The target was a MoaD/ThiS family protein from Actinomycetes.

Target sequence: MPAVTVLIPTLLRPYLDGRSEIGVDLPARGDLSSVLDTLCEGRPLLEQRIRAETGALRRYVNIFVDGEDVRRLGGLDTEVLPGATVMIIQSVAGG

Starting antibody Fv, numbered sequentially along each chain: VH: EVQLVQSGAEVKKPGESLKISCKGSGYDIDDSAMGWVRQMPGKGLEWMGIIELLVDSTRYSPSFQGQVTISADKSITTAYLQWSSLKASDTAMYYCARIGITLESPWADLWGQGTLVTVSS VL: DIVMTQTPLSSPVTLGQPASISCRSSQSLLDSEGKNELSWLQQRPGQPPRLLIYEASNRFSGVPDRFSGSGAGTDFTLKISRVEAEDVGVYYCMQTDELPYTFGGGTKVEIK

Co-folded model of the target and the binder:
């Protein structure tokens, strides 16, 4: 019963077996950091490419929850509801 | 072999239009941006603008906004720089550069060979 | 726009001696990840620029270890420990912290 669809940018697909999207079951705490923790579980190379050692998003990793840029919302604390789409894009514009 | 190949040198007259190209090959082009850099004769480097192929986004440096058009054809991994009406002051060397957006691809790690544009009557 | 100021404008150096190039930015280049978004480029005569150093101090692949970068925030330095004939050219710092990206004015290194 996947609760969240995560859309994967081209550069990250090798770390997810080539998949362009993946379903993530959301724990009771429904925020972006939880979605990313689940997505990156067992995948340390993927984790490195999404978040810095400080836990912050990489400067060129941009994430949209249902079309809204999380940097204009709560960042990693942004609420992610069941059925949401989380789109990960690598872009210089978010810099 | 990873490279950026630019179109050939151009000799033009004031008022003419021009579109020059920068084609990337040998790498996955969806994962980077391309920038255009001007070098006037005997002068330093100037960023003109960048284009990101995946998100179809173009950003210009303020002094170049409205002076040139940057575009791309992602199906052939090619970025373009174009003028609708050239001026003599457009005489310069124009470089394209790849802008990496990953841990493995630092900024401006790959440069085209340059396209010399000469605008004279 | 972030202003990048390079000194010196020209650096004539005796073969085998060190060279040092300074770059100062009008605001901190420390990005949201704690990285200094400062690169050094070399442009040999008649050639396109090439990347030497990124993130202030990381040597790019294939760059000899006589090139080193240092600094943080607003003050950065490129050093060439022993200048060789092939090091003649113009060196640029470039900030990639915020758009529009900007270059320093360049430093010409030449053999005297």
């Amino acid at each position: 019963m996947p609760a969240v669809t995560v859309l994967i940018p081209t550069l990250l697909r090798p770390y997810l077996d080539g998949r362009s999207e993946i379903g993530v079951d959301l724990p009771a705490r429904g925020d972006l950091s939880s979605v990313l923790d689940t997505l990156c579980e067992g995948r340390p190379l993927l984790e490195q490419r999404i978040r810095a050692e400080t836990g912050a998003l990489r400067r060129y990793v941009n994430i949209f929850v249902d079309g809204e840029d999380v940097r204009r919302l709560g960042g990693l604390d942004t609420e992610v509801l069941p059925g949401a789409t989380v789109m990960i894009i690598q872009s210089v514009a978010g810099g | 072999e990873v490279q950026l190949v630019q179109s050939g040198a151009e000799v033009k007259k004031p008022g003419e239009s021009l579109k020059i190209s920068c084609k990337g090959s040998g790498y996955d082009i969806d994962d980077s941006a391309m920038g255009w850099v001007r070098q006037m004769p005997g002068k330093g480097l100037e960023w003109m603008g960048i284009i990101e192929l995946l998100v179809d986004s173009t950003r210009y440096s303020p002094s170049f906004q409205g002076q040139v058009t940057i575009s791309a054809d992602k199906s052939i991994t090619t970025a373009y720089l174009q003028w609708s009406s050239l001026k003599a002051s457009d005489t310069a060397m124009y470089y394209c550069a790849r802008i990496g957006i990953t841990l493995e691809s630092p900024w401006a790690d790959l440069w085209g060979q340059g396209t010399l544009v000469t605008v004279s009557s | 726009d972030i202003v990048m100021t390079q000194t010196p404008l020209s650096s004539p150096v005796t073969l085998g001696q060190p060279a040092s190039i300074s770059c100062r930015s009008s605001q901190s280049l420390l990005d949201s990840e704690g990285k200094n978004e400062l690169s050094w480029l070399q442009q040999r005569p008649g050639q396109p620029p090439r990347l030497l150093i990124y993130e202030a101090s990381n040597r790019f692949s294939g760059v000899p270890d006589r090139f080193s970068g240092s600094g943080a925030g607003t003050d950065f330095t490129l050093k060439i420990s022993r200048v060789e004939a092939e090091d003649v050219g113009v060196y640029y710092c470039m900030q990639t912290d915020e758009l529009p990206y900007t270059f320093g004015g360049g430093t010409k290194v030449e053999i005297k």

All structures and outcomes were computed, not measured, with each effect judged by comparing predicted interfaces.

## Candidate 1

The changes were VH Ile50→Thr + VL Thr96→Pro. The isoleucine had rested against target Val92, and the threonine's backbone had hydrogen-bonded to target Arg59. Predicted binding dropped below that of the starting design, which remained the reference. No reliable binding geometry emerged, so neither change could be singled out.

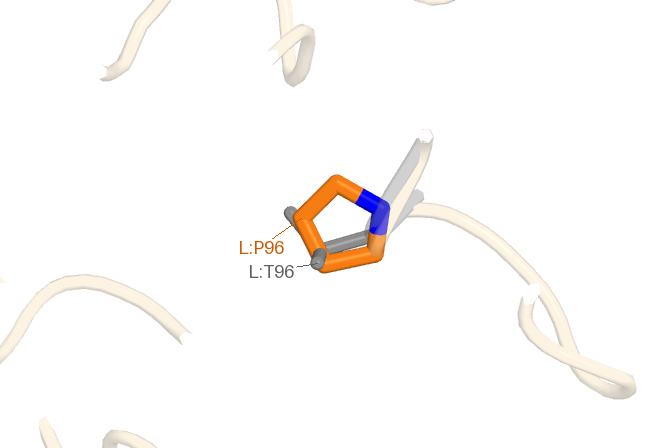
VL Thr96→Pro overlaid on the reference pose, old side chain gray and new orange, with no target residue (otherwise blue) near enough to draw. Throughout, dashed lines are the polar contacts of just the one model drawn; the discussion ignores those that don't recur across predictions.

## Candidate 2

Next came VH Glu52→Gln + VH Pro106→Thr. The glutamate had packed against and hydrogen-bonded to target Ser91 and Val92, while the proline had no stable contact. Carrying both changes, the binder was predicted to bind far better, and it became the reference.

The pose shifted. VH Gln52 hydrogen-bonded to target Ser91 and the Gln90 backbone, and VH Thr106 met target Tyr60. VH Asp30 gained a hydrogen bond to target Thr10 and a salt bridge to Arg13, though CDR-H3 lost some contacts, including a salt bridge to target Arg49. The new polar network probably outweighed those losses, but the credit belonged to the pair.

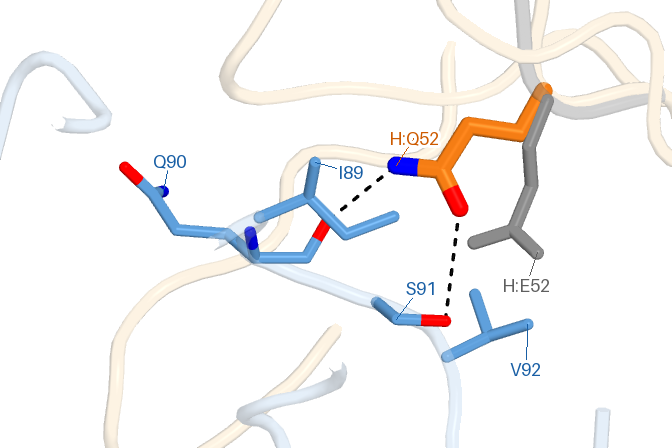
VH Glu52→Gln beside target Ile89, Gln90, Ser91 and Val92, with the old binder overlaid on the new pose.

## Candidate 3

VH Gly100→Leu altered a CDR-H3 residue with no persistent target contact. The prediction was for tighter binding, and the change was carried forward. The leucine made no lasting contact either, leaving the gain unexplained, although replacing a flexible glycine may have steadied the loop.

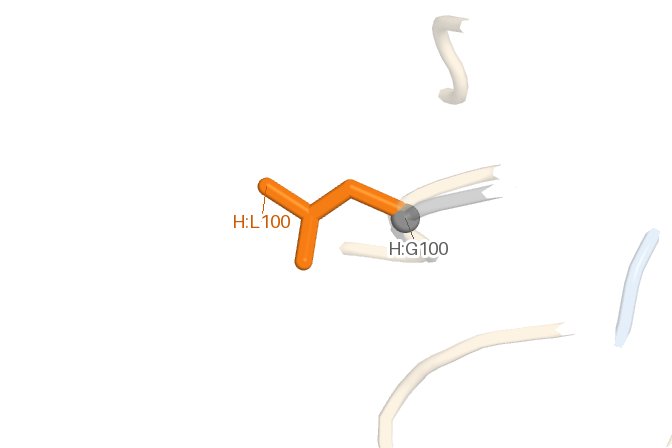
VH Gly100→Leu, with no target residue near enough to draw.

## Candidate 4

VH Val55→Phe enlarged a CDR-H2 residue lying against target Phe64 and Ile89. The computed verdict was a large impairment. The ring kept target Ile89 and reached Met87 but lost Phe64, suggesting that this hydrophobic strand surface fitted a compact side chain better.

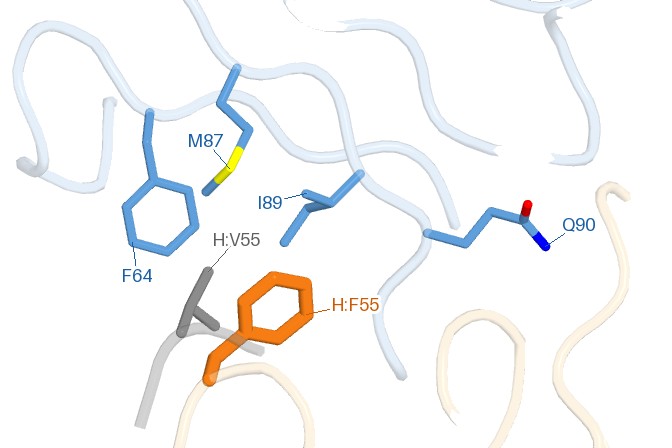
VH Val55→Phe with target Phe64, Met87, Ile89 and Gln90.

## Candidate 5

VH Asp30→Leu + VH Arg59→Gly replaced two charged residues. The aspartate had bonded to target Thr10 and Arg13, the arginine to the backbone of target Gly94. With these changes, the modelled binder appeared to hold less tightly. The leucine only grazed the target and the glycine had no stable contact, so either loss of polar bonding could have been responsible.

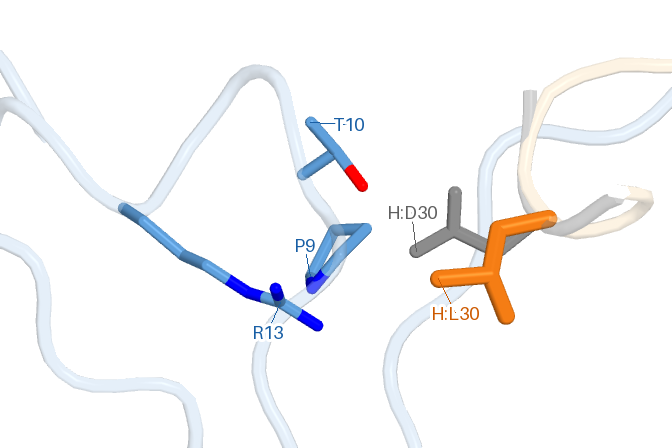
VH Asp30→Leu with target Pro9, Thr10 and Arg13.

## Candidate 6

VH Asp28→Asn neutralized a CDR-H1 residue that just brushed target Thr10. Predicted binding held steady, and the reference stayed. The asparagine made the same glancing contact, so charge seemed unimportant at this edge.

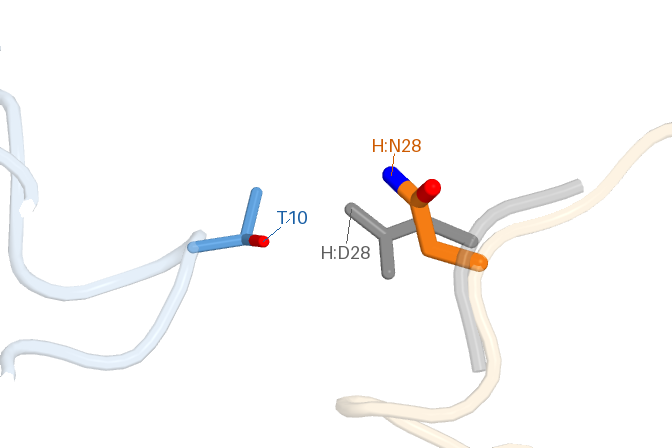
VH Asp28→Asn beside target Thr10.

## Candidate 7

VL Asp97→Gln changed a CDR-L3 residue that held target Arg59 through a salt bridge and a backbone hydrogen bond. Carrying glutamine, the binder was expected to bind like the reference, which was retained. The backbone bond survived, and a further hydrogen bond replaced the salt bridge, apparently a fair exchange.

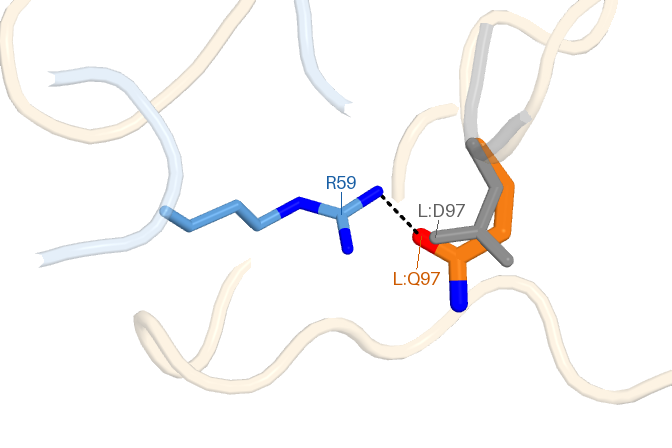
VL Asp97→Gln beside target Arg59.

## Candidate 8

VH Gln52→Asp + VH Ser57→Asp put two acids into CDR-H2. The glutamine had bonded to target Gln90 and Ser91, whereas the serine had scarcely reached target Gly95. Binding was computed to be far looser. The binder could not be placed with confidence, so contacts offered no explanation; a shorter reach at VH 52 or the added charge were both plausible causes.

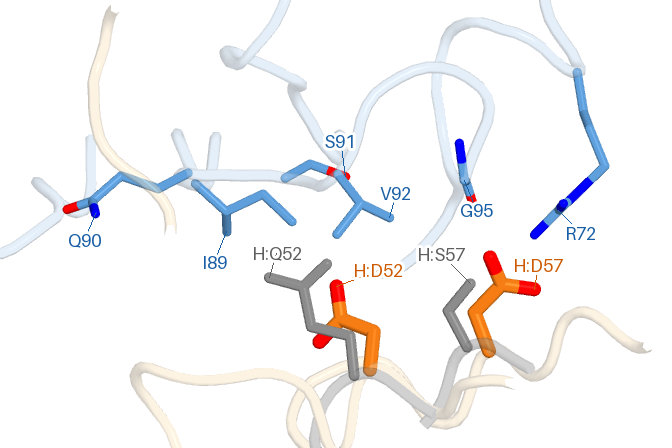
VH Gln52→Asp + VH Ser57→Asp overlaid on the reference pose, with target Arg72, Ile89 to Val92, and Gly95.

## Candidate 9

VH Glu104→Asp shortened a CDR-H3 acid that skimmed target Arg49 and Tyr60. The predicted verdict was essentially no change, and it was not adopted. The aspartate skimmed target Arg58 and Tyr60, and VH Asp31 picked up target Leu11. The position was probably too peripheral for length to matter.

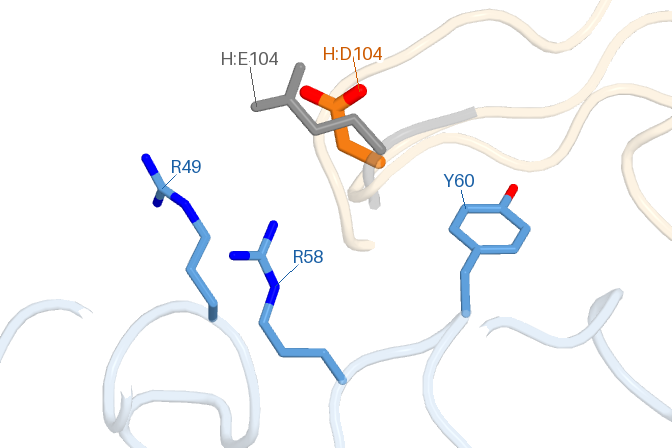
VH Glu104→Asp with target Arg49, Arg58 and Tyr60.

## Candidate 10

VH Ile101→Thr changed a CDR-H3 residue that lay along target Gln90, Ser91 and Val92, its backbone bonded to Gln90. With threonine, the binder appeared less tightly bound in the prediction. The backbone bond remained, but the residue now packed against target Tyr60 and Ser91, and VH Gln52 lost its bond to that serine. Isoleucine's larger nonpolar surface likely seated this target loop better.

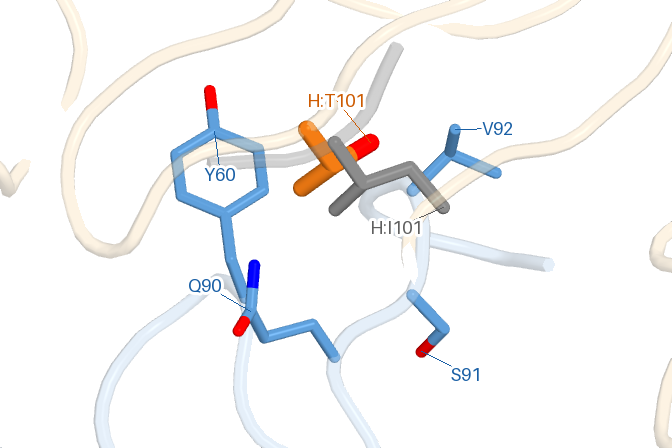
VH Ile101→Thr with target Tyr60, Gln90, Ser91 and Val92.

## Candidate 11

VH Ser57→Trp + VH Ile101→Thr replaced the serine grazing target Gly95 and the isoleucine lining target Gln90 to Val92. Modelled binding fell sharply against the reference. The tryptophan reached target Val92 and Gly94, but the threonine lacked isoleucine's Val92 contact and backbone bond. Since threonine alone had cost less, the bulky ring probably added to the damage despite its new contacts.

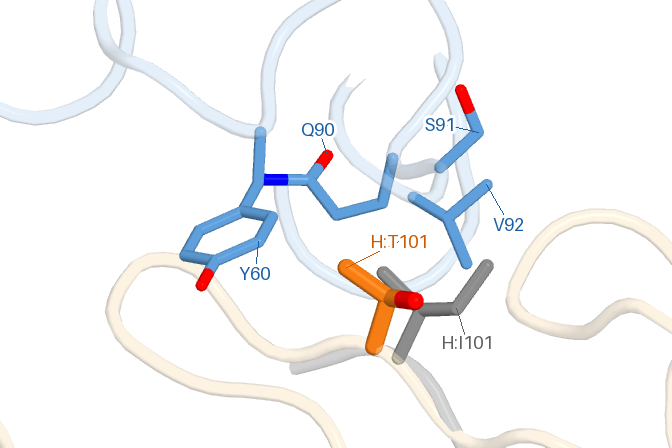
VH Ile101→Thr in the paired candidate, with target Tyr60 and Gln90 to Val92.

## Candidate 12

VL Glu37→Asn altered a CDR-L1 hydrogen-bond partner of target Tyr60. Carrying it, the binder was predicted to bind much like the reference, which stood. Asparagine kept that bond, suggesting that a polar group sufficed without a charge.

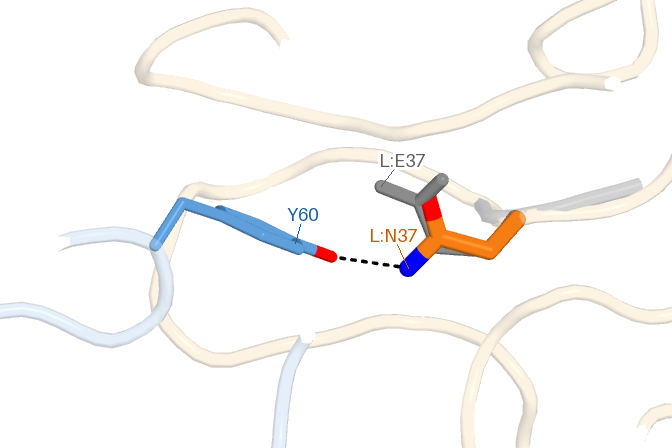
VL Glu37→Asn beside target Tyr60.

## Candidate 13

The changes were VL Asp31→Asn + VL Tyr101→Phe. The aspartate had formed a salt bridge with target Arg59 and a hydrogen bond with Tyr60; the tyrosine had hardly touched target Val92. The computation pointed to looser binding. Asparagine preserved the hydrogen bond but not the salt bridge, while phenylalanine stayed marginal. The lost charge pair was the likelier cause, though it was not tested alone.

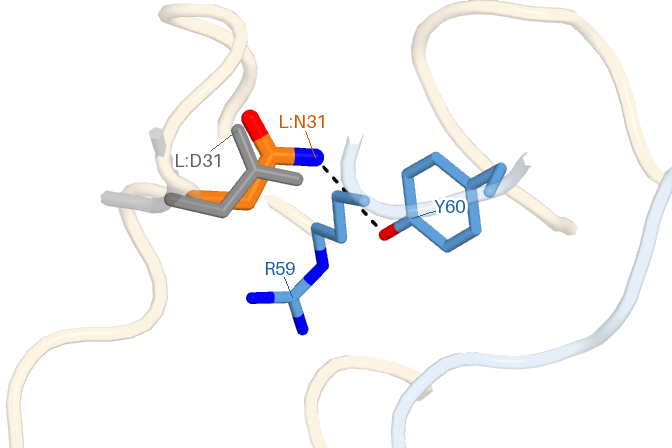
VL Asp31→Asn with target Arg59 and Tyr60.

## Candidate 14

VH Asp31→Asn neutralized a CDR-H1 residue in faint contact with target Gln90. The computed verdict was improvement, and this became the reference. The asparagine settled against target Leu11 and Gln90, while VH Asp28 and VH Asp30 gained packing on target Thr10. A neutral amide was presumably easier to bury beside leucine, letting the loop close in, although VH Ile101 gave up its backbone bond.

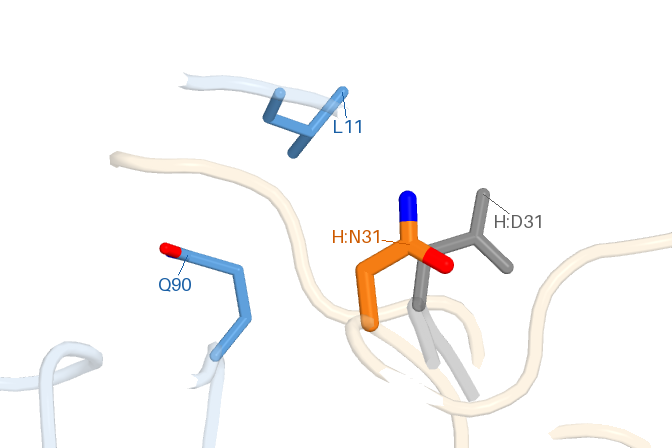
VH Asp31→Asn with target Leu11 and Gln90.

## Candidate 15

VH Ser105→Glu changed a small CDR-H3 residue at the fringe of target Tyr60. With glutamate, the modelled binder appeared to hold far less tightly. That contact stayed faint, and VH Leu54 lost target Met87, which hardly explained so large a drop. The loop may have accommodated the extra size or charge poorly.

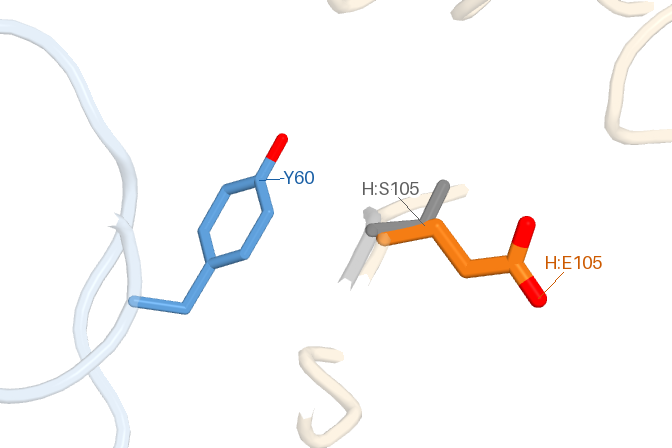
VH Ser105→Glu beside target Tyr60.

## Candidate 16

VH Asp30→Asn changed a residue that touched target Pro9, hydrogen-bonded to Thr10 and Gln90, and formed a salt bridge with Arg13. Predicted binding dropped. The asparagine made only glancing contacts, and neighbouring VH Asn31 lost its packing. Because the two side chains are nearly the same shape, the negative charge probably anchored this loop.

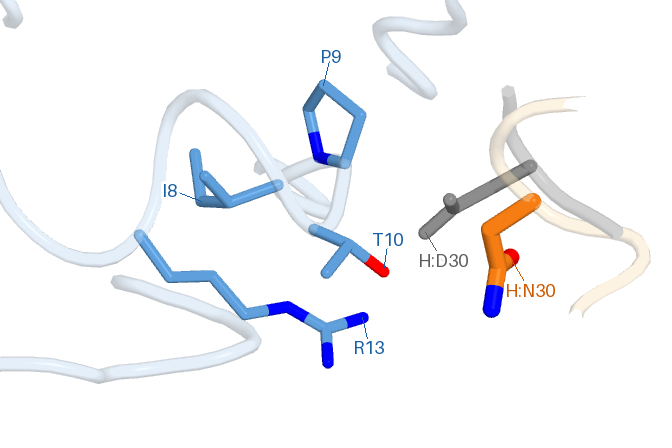
VH Asp30→Asn with target Ile8, Pro9, Thr10 and Arg13.

## Candidate 17

VH Arg59→Tyr + VH Glu104→Ser replaced an arginine brushing target Ala93 to Gly95 and a glutamate brushing target Arg58 and Tyr60. Carrying both, the binder was expected to bind about as well as the reference, which was kept. Tyrosine found no stable contact and serine only grazed target Tyr60, consistent with two peripheral positions.

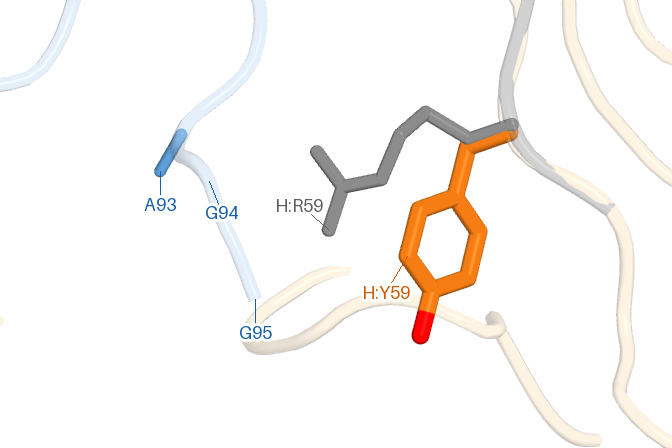
VH Arg59→Tyr with target Ala93, Gly94 and Gly95.

## What the predictions favored

The best design was candidate 14, carrying VH Asp31→Asn + VH Glu52→Gln + VH Gly100→Leu + VH Pro106→Thr. Its interface was confidently modelled, and its predicted binding was far better than the starting design's.

Final sequence: VH: EVQLVQSGAEVKKPGESLKISCKGSGYDIDNSAMGWVRQMPGKGLEWMGIIQLLVDSTRYSPSFQGQVTISADKSITTAYLQWSSLKASDTAMYYCARILITLESTWADLWGQGTLVTVSS VL: DIVMTQTPLSSPVTLGQPASISCRSSQSLLDSEGKNELSWLQQRPGQPPRLLIYEASNRFSGVPDRFSGSGAGTDFTLKISRVEAEDVGVYYCMQTDELPYTFGGGTKVEIK

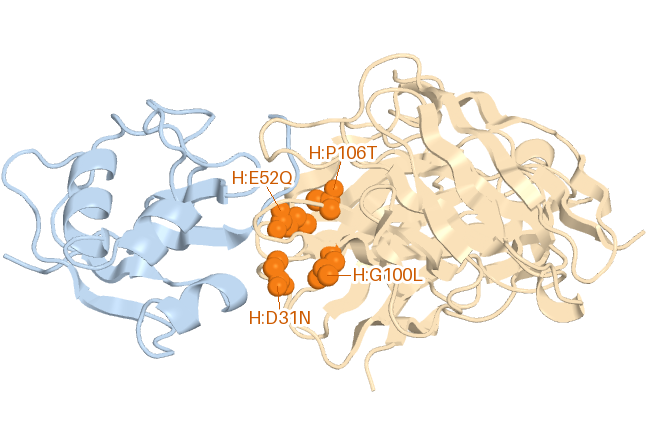
The final complex, target pale blue and binder pale orange, with side chains that differ from the start as orange spheres.

The predictions favored acids where they met target arginines: VH Asp30 at Arg13 and, less certainly, VL Asp31 at Arg59. VL Glu33 also paired with target Arg58 but was never varied. Neutral polar groups sufficed at VL 37 and VL 97.

Around target Leu11 and Gln90 to Val92, they favored neutral amides at VH 31 and VH 52 and a nonpolar isoleucine at VH 101. The glutamine's gain was seen only together with VH Thr106, which lay against target Tyr60. Compact VH Val55 suited target Phe64 and Ile89, and VH Leu100 helped without a steady contact of its own.

The predictions argued against removing the VH Asp30 charge, or placing phenylalanine at VH 55, threonine at VH 101 or glutamate at VH 105. On the evidence of paired changes only, they also disfavored aspartates at VH 52 and VH 57, tryptophan at VH 57, and VH Thr50 with VL Pro96.